Editing a minibinder against ribosomal protein bL25

The target is bL25, a protein of the large ribosomal subunit, from a Lentisphaerota bacterium.

Target sequence: MSQEIIVKAEPRSTSGSTAARRLRRAGAVPAVLSTLGGESTLLQLNAHDFERTVSQHVSAQLLVTLDVGGKSCMALLREIQRDGITGRITHADFSQIDTARKMRVQIPLILVGEPEGVRTQNGVLEQHLRQIDVACLPSDVVESFTVDVTNLKLGDDITVADLQLGEKFAIHTRPETVVATVAEVKEEVVAAAAVTADAAAAPAQPELSVKKGKAEEDAAAAAAPAAKAKGK

Starting binder, a helical design of 75 residues: DYYYFLYLRYMIFQYMLRIDRGEFDEQDFRDLLAMIREALRLAEESDNPEMRQYRWDYRNNLRQYAVAYVRYRAQ

Folding the sequences together gives this model.
């Protein structure tokens, strides 16, 4: 049984950038729920609780139970926006799910085991597909599928056709798609990669440690969504 | 450290997806390598089993993407 993820939310009637900033100062995150009827419901979430919930999962799409003022509905968390300076969640978008109908969802594929080809034949395990596109009932959604790669030898691969996910999941990814392979790599590339891997610990200037001008990022993000949303 | 580790896990996965979709530049690759290396360091140094369980995964990710980066640079 997959773990149920519950997100508590409260309806809100106020909108706009000033109201949103006030919500964030009070420790809340503005959110929107797109209902099955095509209408949007304005919500607010507790910032600390929501951050804790979201950061526990690697999924690009997270299936949750929204508790809106004591009424529950199942929804898919489609998008999270974060402040480029503080890293705090600034907005969340949800879509309501019909629990009686199959839905398309992308579920992460997690490789387990150390391939024989890596351990004994100096190959490199390469994962080529990190999510699988499946249709299933919302109640059957899992956080991830595991794929055992222990028996892969040098030059072997696992394709989508090799996966045994069960009758609950209709696979929409092409069956010939390679999920993972153990590739032979020339010794010169392996030596260079070892140097690159060590150098990755050196003080590069990753975007994580330096924030670009906050006003420019905010203006670009606000302009881009508004312009696209309004059909400019 | 645990909060930061969770954030790194999330960001690493998002960057991997971008690379799978072909939506990346060289800096994205370097950022990914740096994040994987840091997540691995935290997992190796921690007593927290929730973090330590990812040591093998991130060692493998680091090797895979280091090889991929060398190949990318050689084009």
């Amino acid at each position: 049984m997959s773990q149920e993820i519950i997100v508590k939310a409260e309806p809100r009637s106020t909108s706009g950038s000033t109201a949103a900033r006030r919500l964030r100062r009070a420790g809340a995150v503005p959110a929107v729920l797109s209902t099955l009827g095509g209408e949007s419901t304005l919500l607010q979430l507790n910032a600390h609780d929501f951050e804790r919930t979201v950061s526990q999962h690697v999924s690009a799409q997270l299936l949750v139970t929204l508790d809106v003022g004591g009424k529950s509905c199942m929804a898919l968390l489609r998008e999270i926006q974060r402040d480029g300076i503080t890293g705090r969640i600034t907005h969340a978008d949800f879509s309501q799910i019909d629990t009686a109908r199959k839905m398309r969802v992308q579920i992460p594929l997690i490789l387990v085991g150390e391939p024989e080809g890596v351990r004994t034949q100096n190959g490199v395990l390469e994962q080529h597909l990190r999510q699988i596109d499946v249709a299933c009932l919302p109640s059957d959604v899992v956080e991830s599928f595991t794929v055992d790669v222990t028996n892969l030898k040098l030059g072997d691969d696992i394709t989508v056709a090799d996966l045994q996910l069960g009758e609950k999941f209709a696979i929409h990814t092409r069956p010939e798609t390679v999920v993972a392979t153990v590739a032979e790599v020339k010794e010169e590339v392996v030596a260079a990669a070892a140097v690159t891997a060590d150098a990755a610990a050196a003080p590069a200037q990753p975007e994580l440690s330096v924030k670009k001008g906050k006003a420019e990022e905010d203006a670009a993000a606000a302009a881009a969504p508004a312009a696209k949303a309004k059909g400019k | 450290d645990y909060y930061y580790f969770l954030y790194l896990r999330y960001m690493i996965f998002q960057y991997m997806l971008r690379i799978d979709r072909g939506e990346f530049d060289e800096q994205d690759f370097r950022d990914l390598l740096a994040m994987i290396r840091e997540a691995l360091r935290l997992a190796e140094e921690s007593d927290n089993p929730e973090m330590r369980q990812y040591r093998w995964d991130y060692r493998n990710n680091l090797r895979q993407y280091a090889v991929a980066y060398v190949r990318y640079r050689a084009q």

The site includes the target's stretch around Val58, the strands and loops from Pro108 to Gln131, and an alanine-rich segment from Val185 to Ala201. Nothing here has been measured: every structure and outcome is a computer prediction.

Each trial is compared with the parent, the best design so far. Edited residues belong to the binder, and the residues they touch belong to the target.

Trial 1. What happens with leucine in place of Phe13 and serine in place of Asp20? In the first helix, Phe13 rests against Val58, Pro108 and Gln131, while Asp20 grazes Arg130.

Result: A large predicted loss. The binder has no reliable placement, so new contacts cannot be read. Losing the ring or the charge could be responsible.

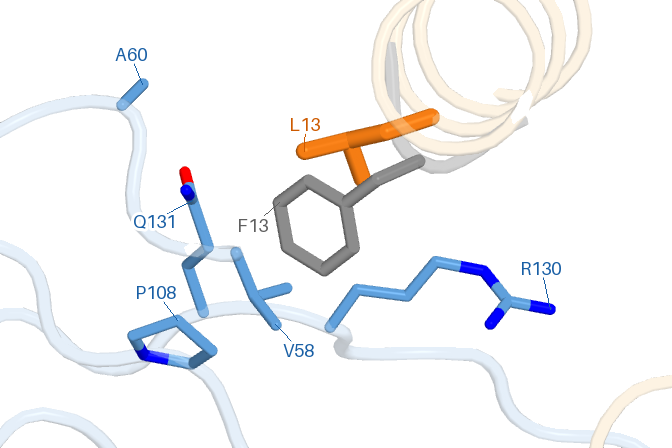
Leucine in place of Phe13 near target Val58, Pro108 and Gln131, with the old side chain gray, the new one orange and the target blue. Dashes in these pictures mark polar contacts in a single prediction; some don't hold up in repeat predictions, and the text doesn't count them.

Trial 2. What does leucine in place of Trp56 do? This third-helix tryptophan covers Gly113, Glu114, Pro115 and Leu125.

Result: Predicted binding is essentially unchanged. Leucine touches only Glu114, the binder shifts, and its Arg63 loses a hydrogen bond to the Gly123 backbone. The broad ring appears dispensable.

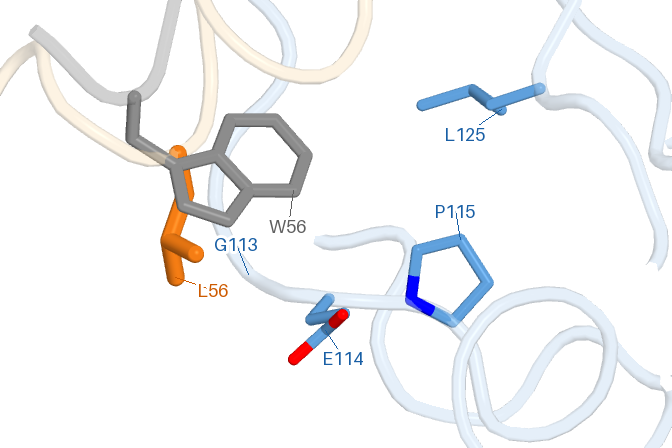
Leucine in place of Trp56, with target Gly113, Glu114, Pro115 and Leu125.

Trial 3. How about glutamine in place of Phe13, the ring against Val58, Pro108 and Gln131, as a single edit?

Result: The edit is predicted to diminish binding, and the binder's position becomes uncertain. A flexible, polar amide is probably a poor substitute for a ring against valine and proline.

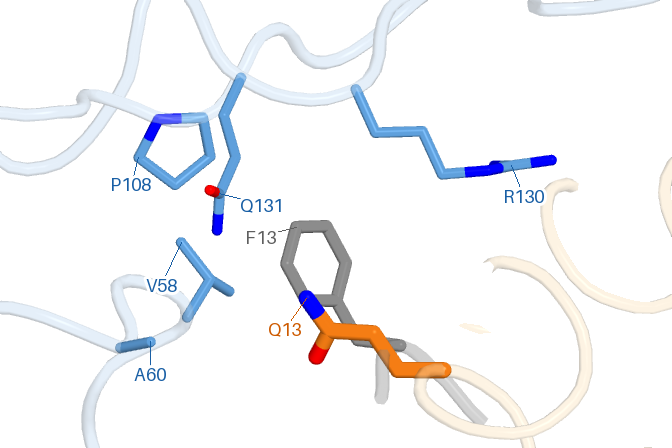
Glutamine in place of Phe13, with target Val58, Pro108 and Gln131.

Trial 4. What follows from aspartate in place of Arg9, which leans on Val58 from the first helix?

Result: The modelled interface deteriorates sharply, leaving no trustworthy arrangement. Aspartate is much shorter and oppositely charged, and either difference may matter.

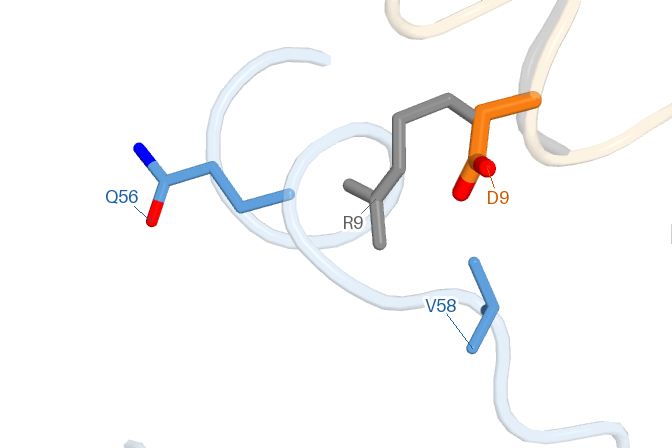
Aspartate in place of Arg9, laid onto the parent's pose, with target Gln56 and Val58.

Trial 5. What about arginine in place of Leu6 and tyrosine in place of Arg63? Leu6 brushes Ser55, while Arg63 hydrogen-bonds to Asn122 and the Gly123 backbone.

Result: There is no clear predicted change. Arg6 lies against Gln56 and hydrogen-bonds to its backbone, Tyr63 meets Val124, and the shifted binder gives up contacts with Pro115, Val189 and Ala200. Gains and losses may cancel.

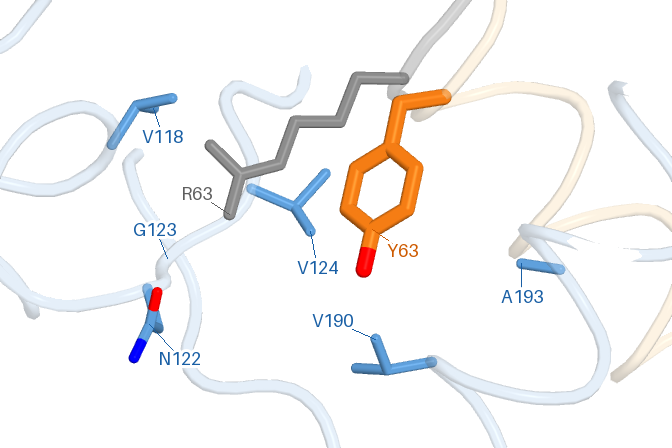
Tyrosine in place of Arg63, with target Asn122, Gly123 and Val124.

Trial 6. What comes of alanine in place of Leu6, which only skims Ser55?

Result: Predicted binding holds steady. Alanine grazes Ser55 and Gln56, while binder Tyr7 gains contact with Ser55 and binder Arg37 leaves Ala200. The leucine seems to contribute little.

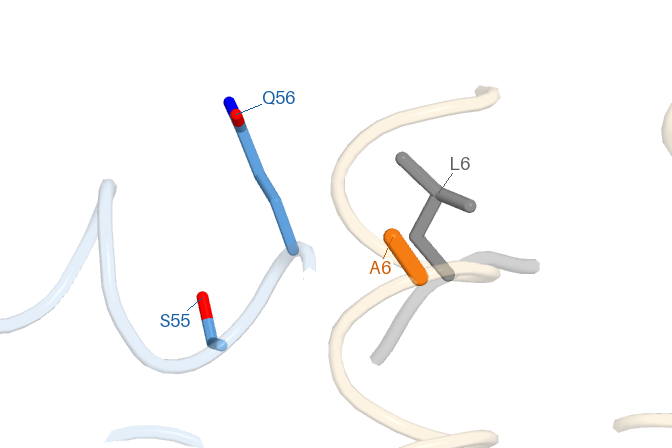
Alanine in place of Leu6, with target Ser55 and Gln56.

Trial 7. What is the effect of isoleucine in place of Val67, which sits against Val185 and Ala193 from the third helix?

Result: A predicted gain, and this design becomes the parent. Isoleucine keeps those partners and reaches Val124, although the binder shifts and its Arg9 and Arg37 leave Val58 and Ala200. The extra carbon probably fills a nonpolar gap.

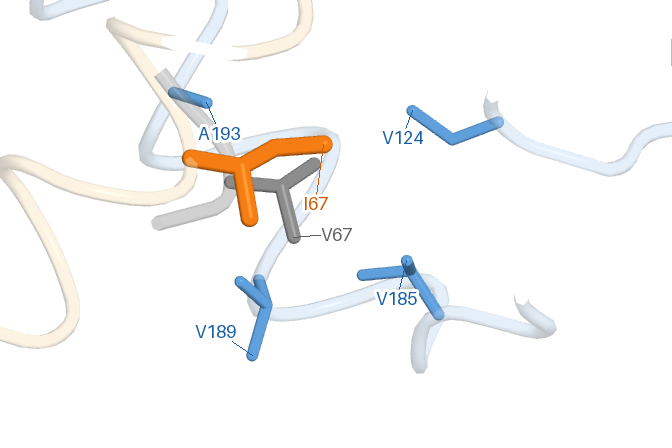
Isoleucine in place of Val67, with target Val124, Val185 and Ala193.

Trial 8. How does the design respond to glutamate in place of Leu17 and isoleucine in place of Ala66? Leu17 touches Gln131, and Ala66 touches Ala193.

Result: The pair is predicted to destabilize the complex severely. Glu17 lies against Arg130, and Ile66 adds Thr196 and Ala197. However, binder Phe13, Leu62 and Arg63 come away from Val58, Ala197 and Val124, respectively. Bulk at 66 may wedge the helices apart, though the new charge could also be responsible.

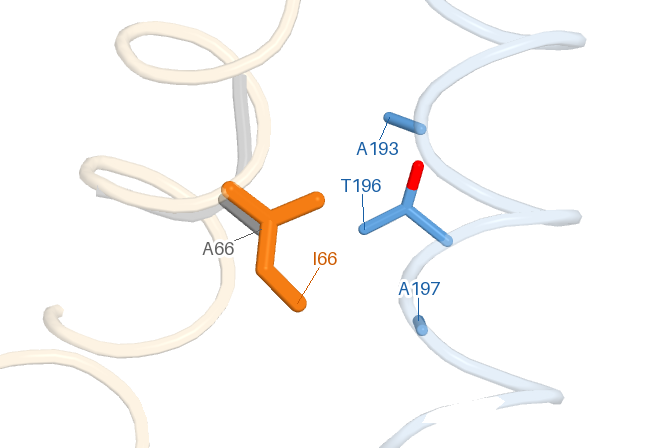
Isoleucine in place of Ala66, with target Ala193, Thr196 and Ala197.

Trial 9. What happens with tyrosine in place of Leu6 and leucine in place of Arg9? Leu6 now rests on Ser55, while Arg9 lightly touches Gln56 and Val58.

Result: Predicted binding is greatly reduced. Tyr6 spreads over Ser55, His57 and Val58, Leu9 finds no lasting partner, and binder Trp56 slips off Pro115 and Leu125. The loss fits a need for arginine at 9, but the bulky tyrosine may also displace the binder.

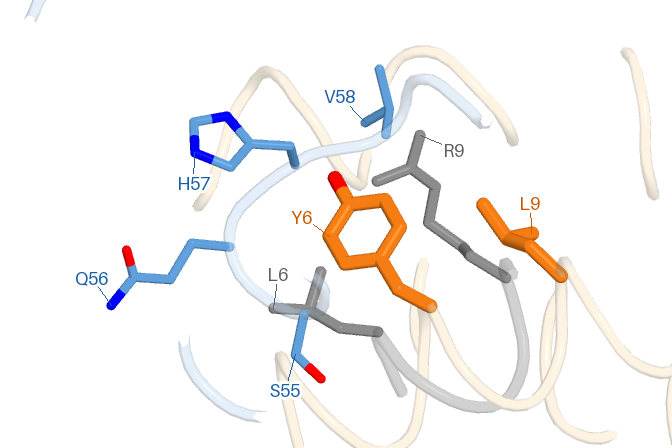
Tyrosine in place of Leu6 and leucine in place of Arg9, with target Ser55, Gln56, His57 and Val58.

Trial 10. What about methionine in place of Tyr4, in the first helix, and tyrosine in place of Asp57, in the third? Neither old residue has a consistent target contact.

Result: The modelled interface improves, and both edits pass into the parent. Met4 stays clear of the target, while Tyr57 settles on Ile110. Binder Arg9 gains a hydrogen bond to the Gln56 backbone, and binder Trp56 meets Gly113. A ring covering a nonpolar strand residue is a plausible explanation, but neither edit is tested alone.

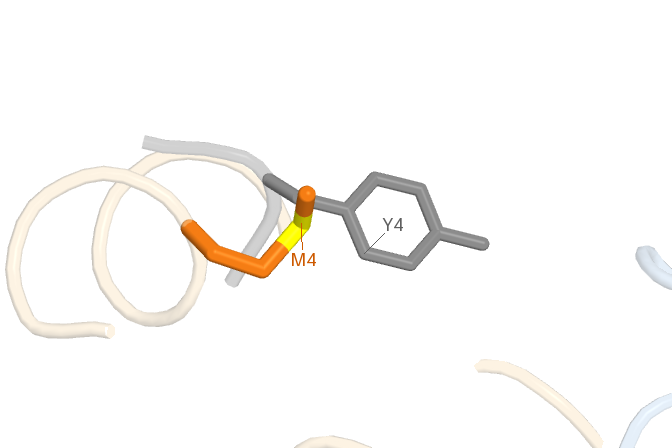
Methionine in place of Tyr4, with no target residue near enough to draw.

Trial 11. What follows from valine in place of Arg37 and methionine in place of Ile67? From the second helix, Arg37 forms a salt bridge with Asp198 and touches Ala201. Ile67 meets Val124, Val185 and Ala193.

Result: A predicted loss. Val37 touches Ala199 and Ala200, with no salt bridge. Met67 keeps Val124 but trades its other partners for Glu188 and Ala192, and neighboring binder residues slide along the target helix. Flexible methionine may locate that helix less well than branched isoleucine, though the edit at 37 may contribute.

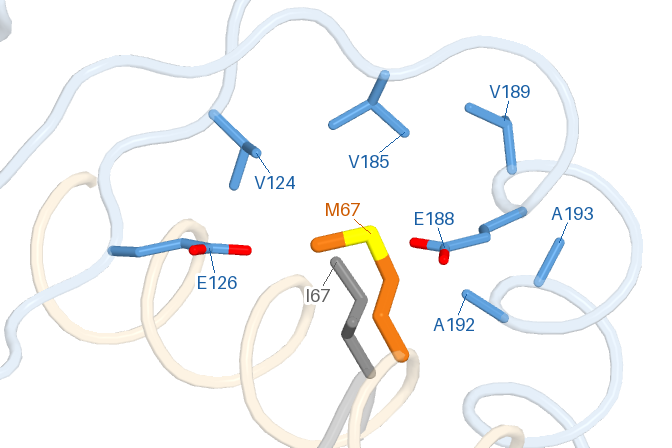
Methionine in place of Ile67, with target Val124, Val185, Glu188, Ala192 and Ala193.

Trial 12. What do methionine in place of Arg30 and methionine in place of Leu62 bring? Arg30, in the second helix, has no regular partner, and Leu62 lies on Ala197.

Result: Predicted binding stays about level. Met30 reaches Ala200, and Met62 keeps Ala197. Such small nonpolar contacts probably add little.

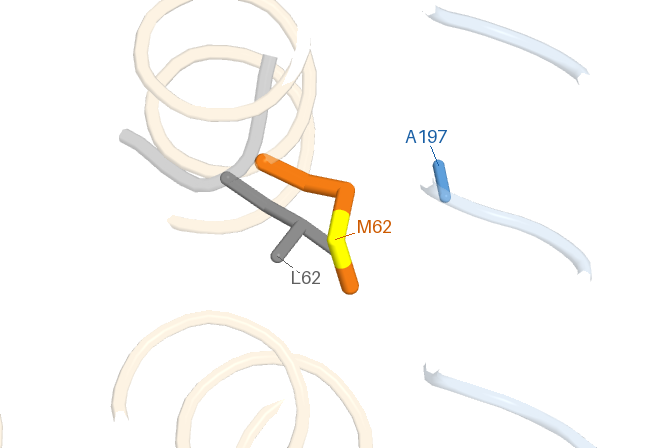
Methionine in place of Leu62, with target Ala197.

Trial 13. What does arginine in place of Ala74 do? This alanine, near the end of the third helix, makes no sustained target contact.

Result: Neither a predicted gain nor a loss. Arg74 forms a salt bridge with Glu188, while binder Arg37 loses its bridge to Asp198. One may offset the other, or both may be weak, as exposed charge pairs often are.

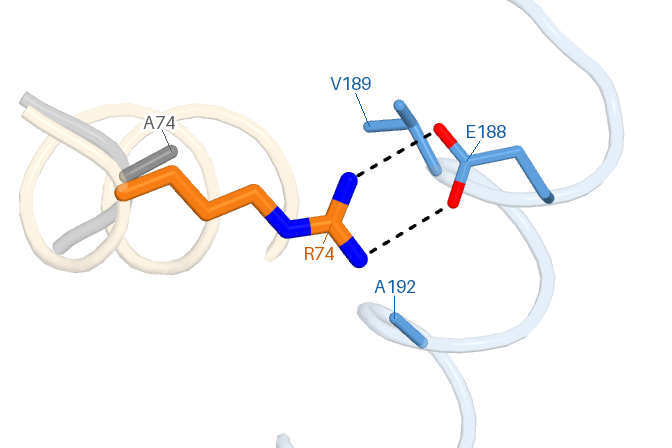
Arginine in place of Ala74, with the parent laid onto the new pose, near target Glu188.

Trial 14. How about glutamine in place of Met16 and lysine in place of Val70? Met16 lies along Arg130, and Val70 covers Ala192 and Ala193.

Result: These edits are predicted to diminish binding. Gln16 stays against Arg130 and adds a hydrogen bond, but Lys70 leaves the alanines for Glu188. Binder Arg37 loses its salt bridge, and binder Leu62 leaves Ala197. Uncovering the alanines is a likely cost, although the edits cannot be separated.

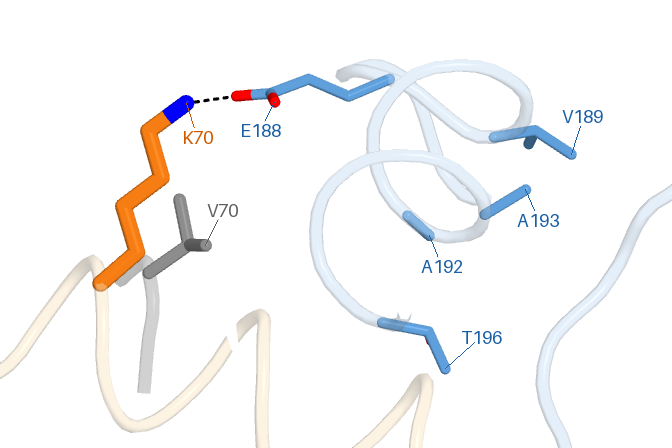
Lysine in place of Val70, with target Glu188, Ala192 and Ala193.

Trial 15. What happens with glutamine in place of Glu45 and leucine in place of Trp56? Glu45, in the second helix, has no stable partner on the target, while Trp56 covers Gly113, Glu114, Pro115 and Leu125.

Result: The pair is predicted to boost binding, and both edits are carried forward. Gln45 remains out of contact, Leu56 keeps Gly113 and Glu114, and the salt bridges from binder Arg37 to Asp198 and binder Arg71 to Glu126 disappear. The contacts do not explain the gain. Leucine alone is neutral in trial 2, so the edit at 45 or the changed parent may matter.

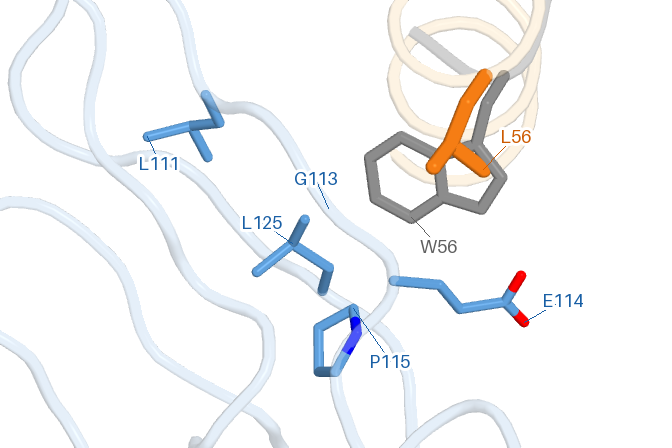
Leucine in place of Trp56, with target Gly113, Glu114, Pro115 and Leu125.

Trial 16. What comes of methionine in place of Arg9 and tryptophan in place of Leu56? Arg9 hydrogen-bonds to the Gln56 backbone and leans on Val58, while Leu56 touches Gly113 and Glu114.

Result: A large predicted loss. Met9 keeps Val58 but lacks the hydrogen bond. Trp56 adds Pro115, both salt bridges return, and binder Asn60 hydrogen-bonds to the Leu125 backbone. Since earlier parents tolerate tryptophan and every design lacking Arg9 fares badly, position 9 is the likelier cause.

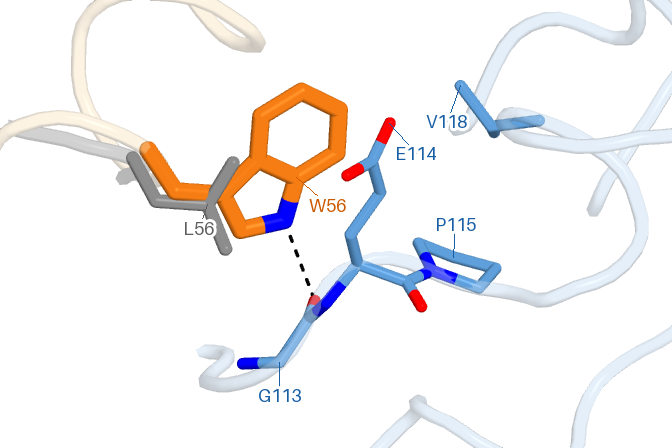
Tryptophan in place of Leu56, with target Gly113, Glu114 and Pro115.

The best design comes from trial 15. It carries Met4, Gln45, Leu56, Tyr57 and Ile67, and shows a large predicted gain over the start, with a confidently modelled interface.

Best sequence: DYYMFLYLRYMIFQYMLRIDRGEFDEQDFRDLLAMIREALRLAEQSDNPEMRQYRLYYRNNLRQYAIAYVRYRAQ

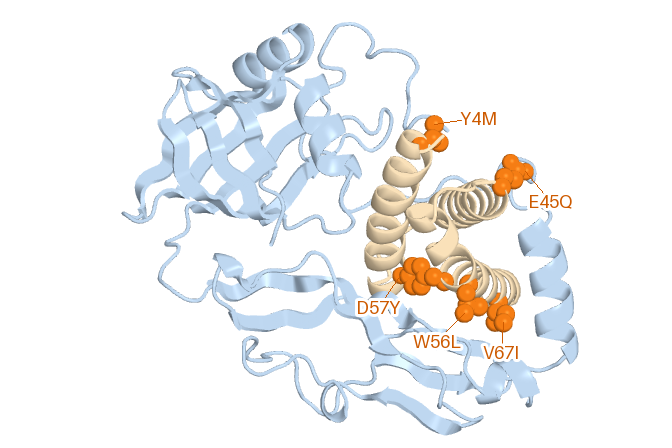
The whole final complex, with the target pale blue, the binder pale orange and the changed side chains as orange spheres.

What does this target want from a binder? In the first helix, the predictions favor arginine at 9, beside the target's Gln56 backbone, and an aromatic ring at 13, against Val58 and Pro108. In the third, they favor isoleucine at 67, among the target's Val124, Val185 and Ala193. Paired edits more tentatively support tyrosine at 57 over Ile110, and compact nonpolar residues at 66 and 70 facing the alanine-rich helix. Position 56 accepts leucine. Binder Tyr10, Gln64 and Tyr65 also hydrogen-bond to target Arg82, Gln127 and Arg130, respectively, but remain untested.

The predictions argue against replacing binder Arg9 or Phe13 and, less firmly, against bulk at 66, methionine at 67 or charge at 70. Additional peripheral contacts or salt bridges are no guarantee of better predicted binding.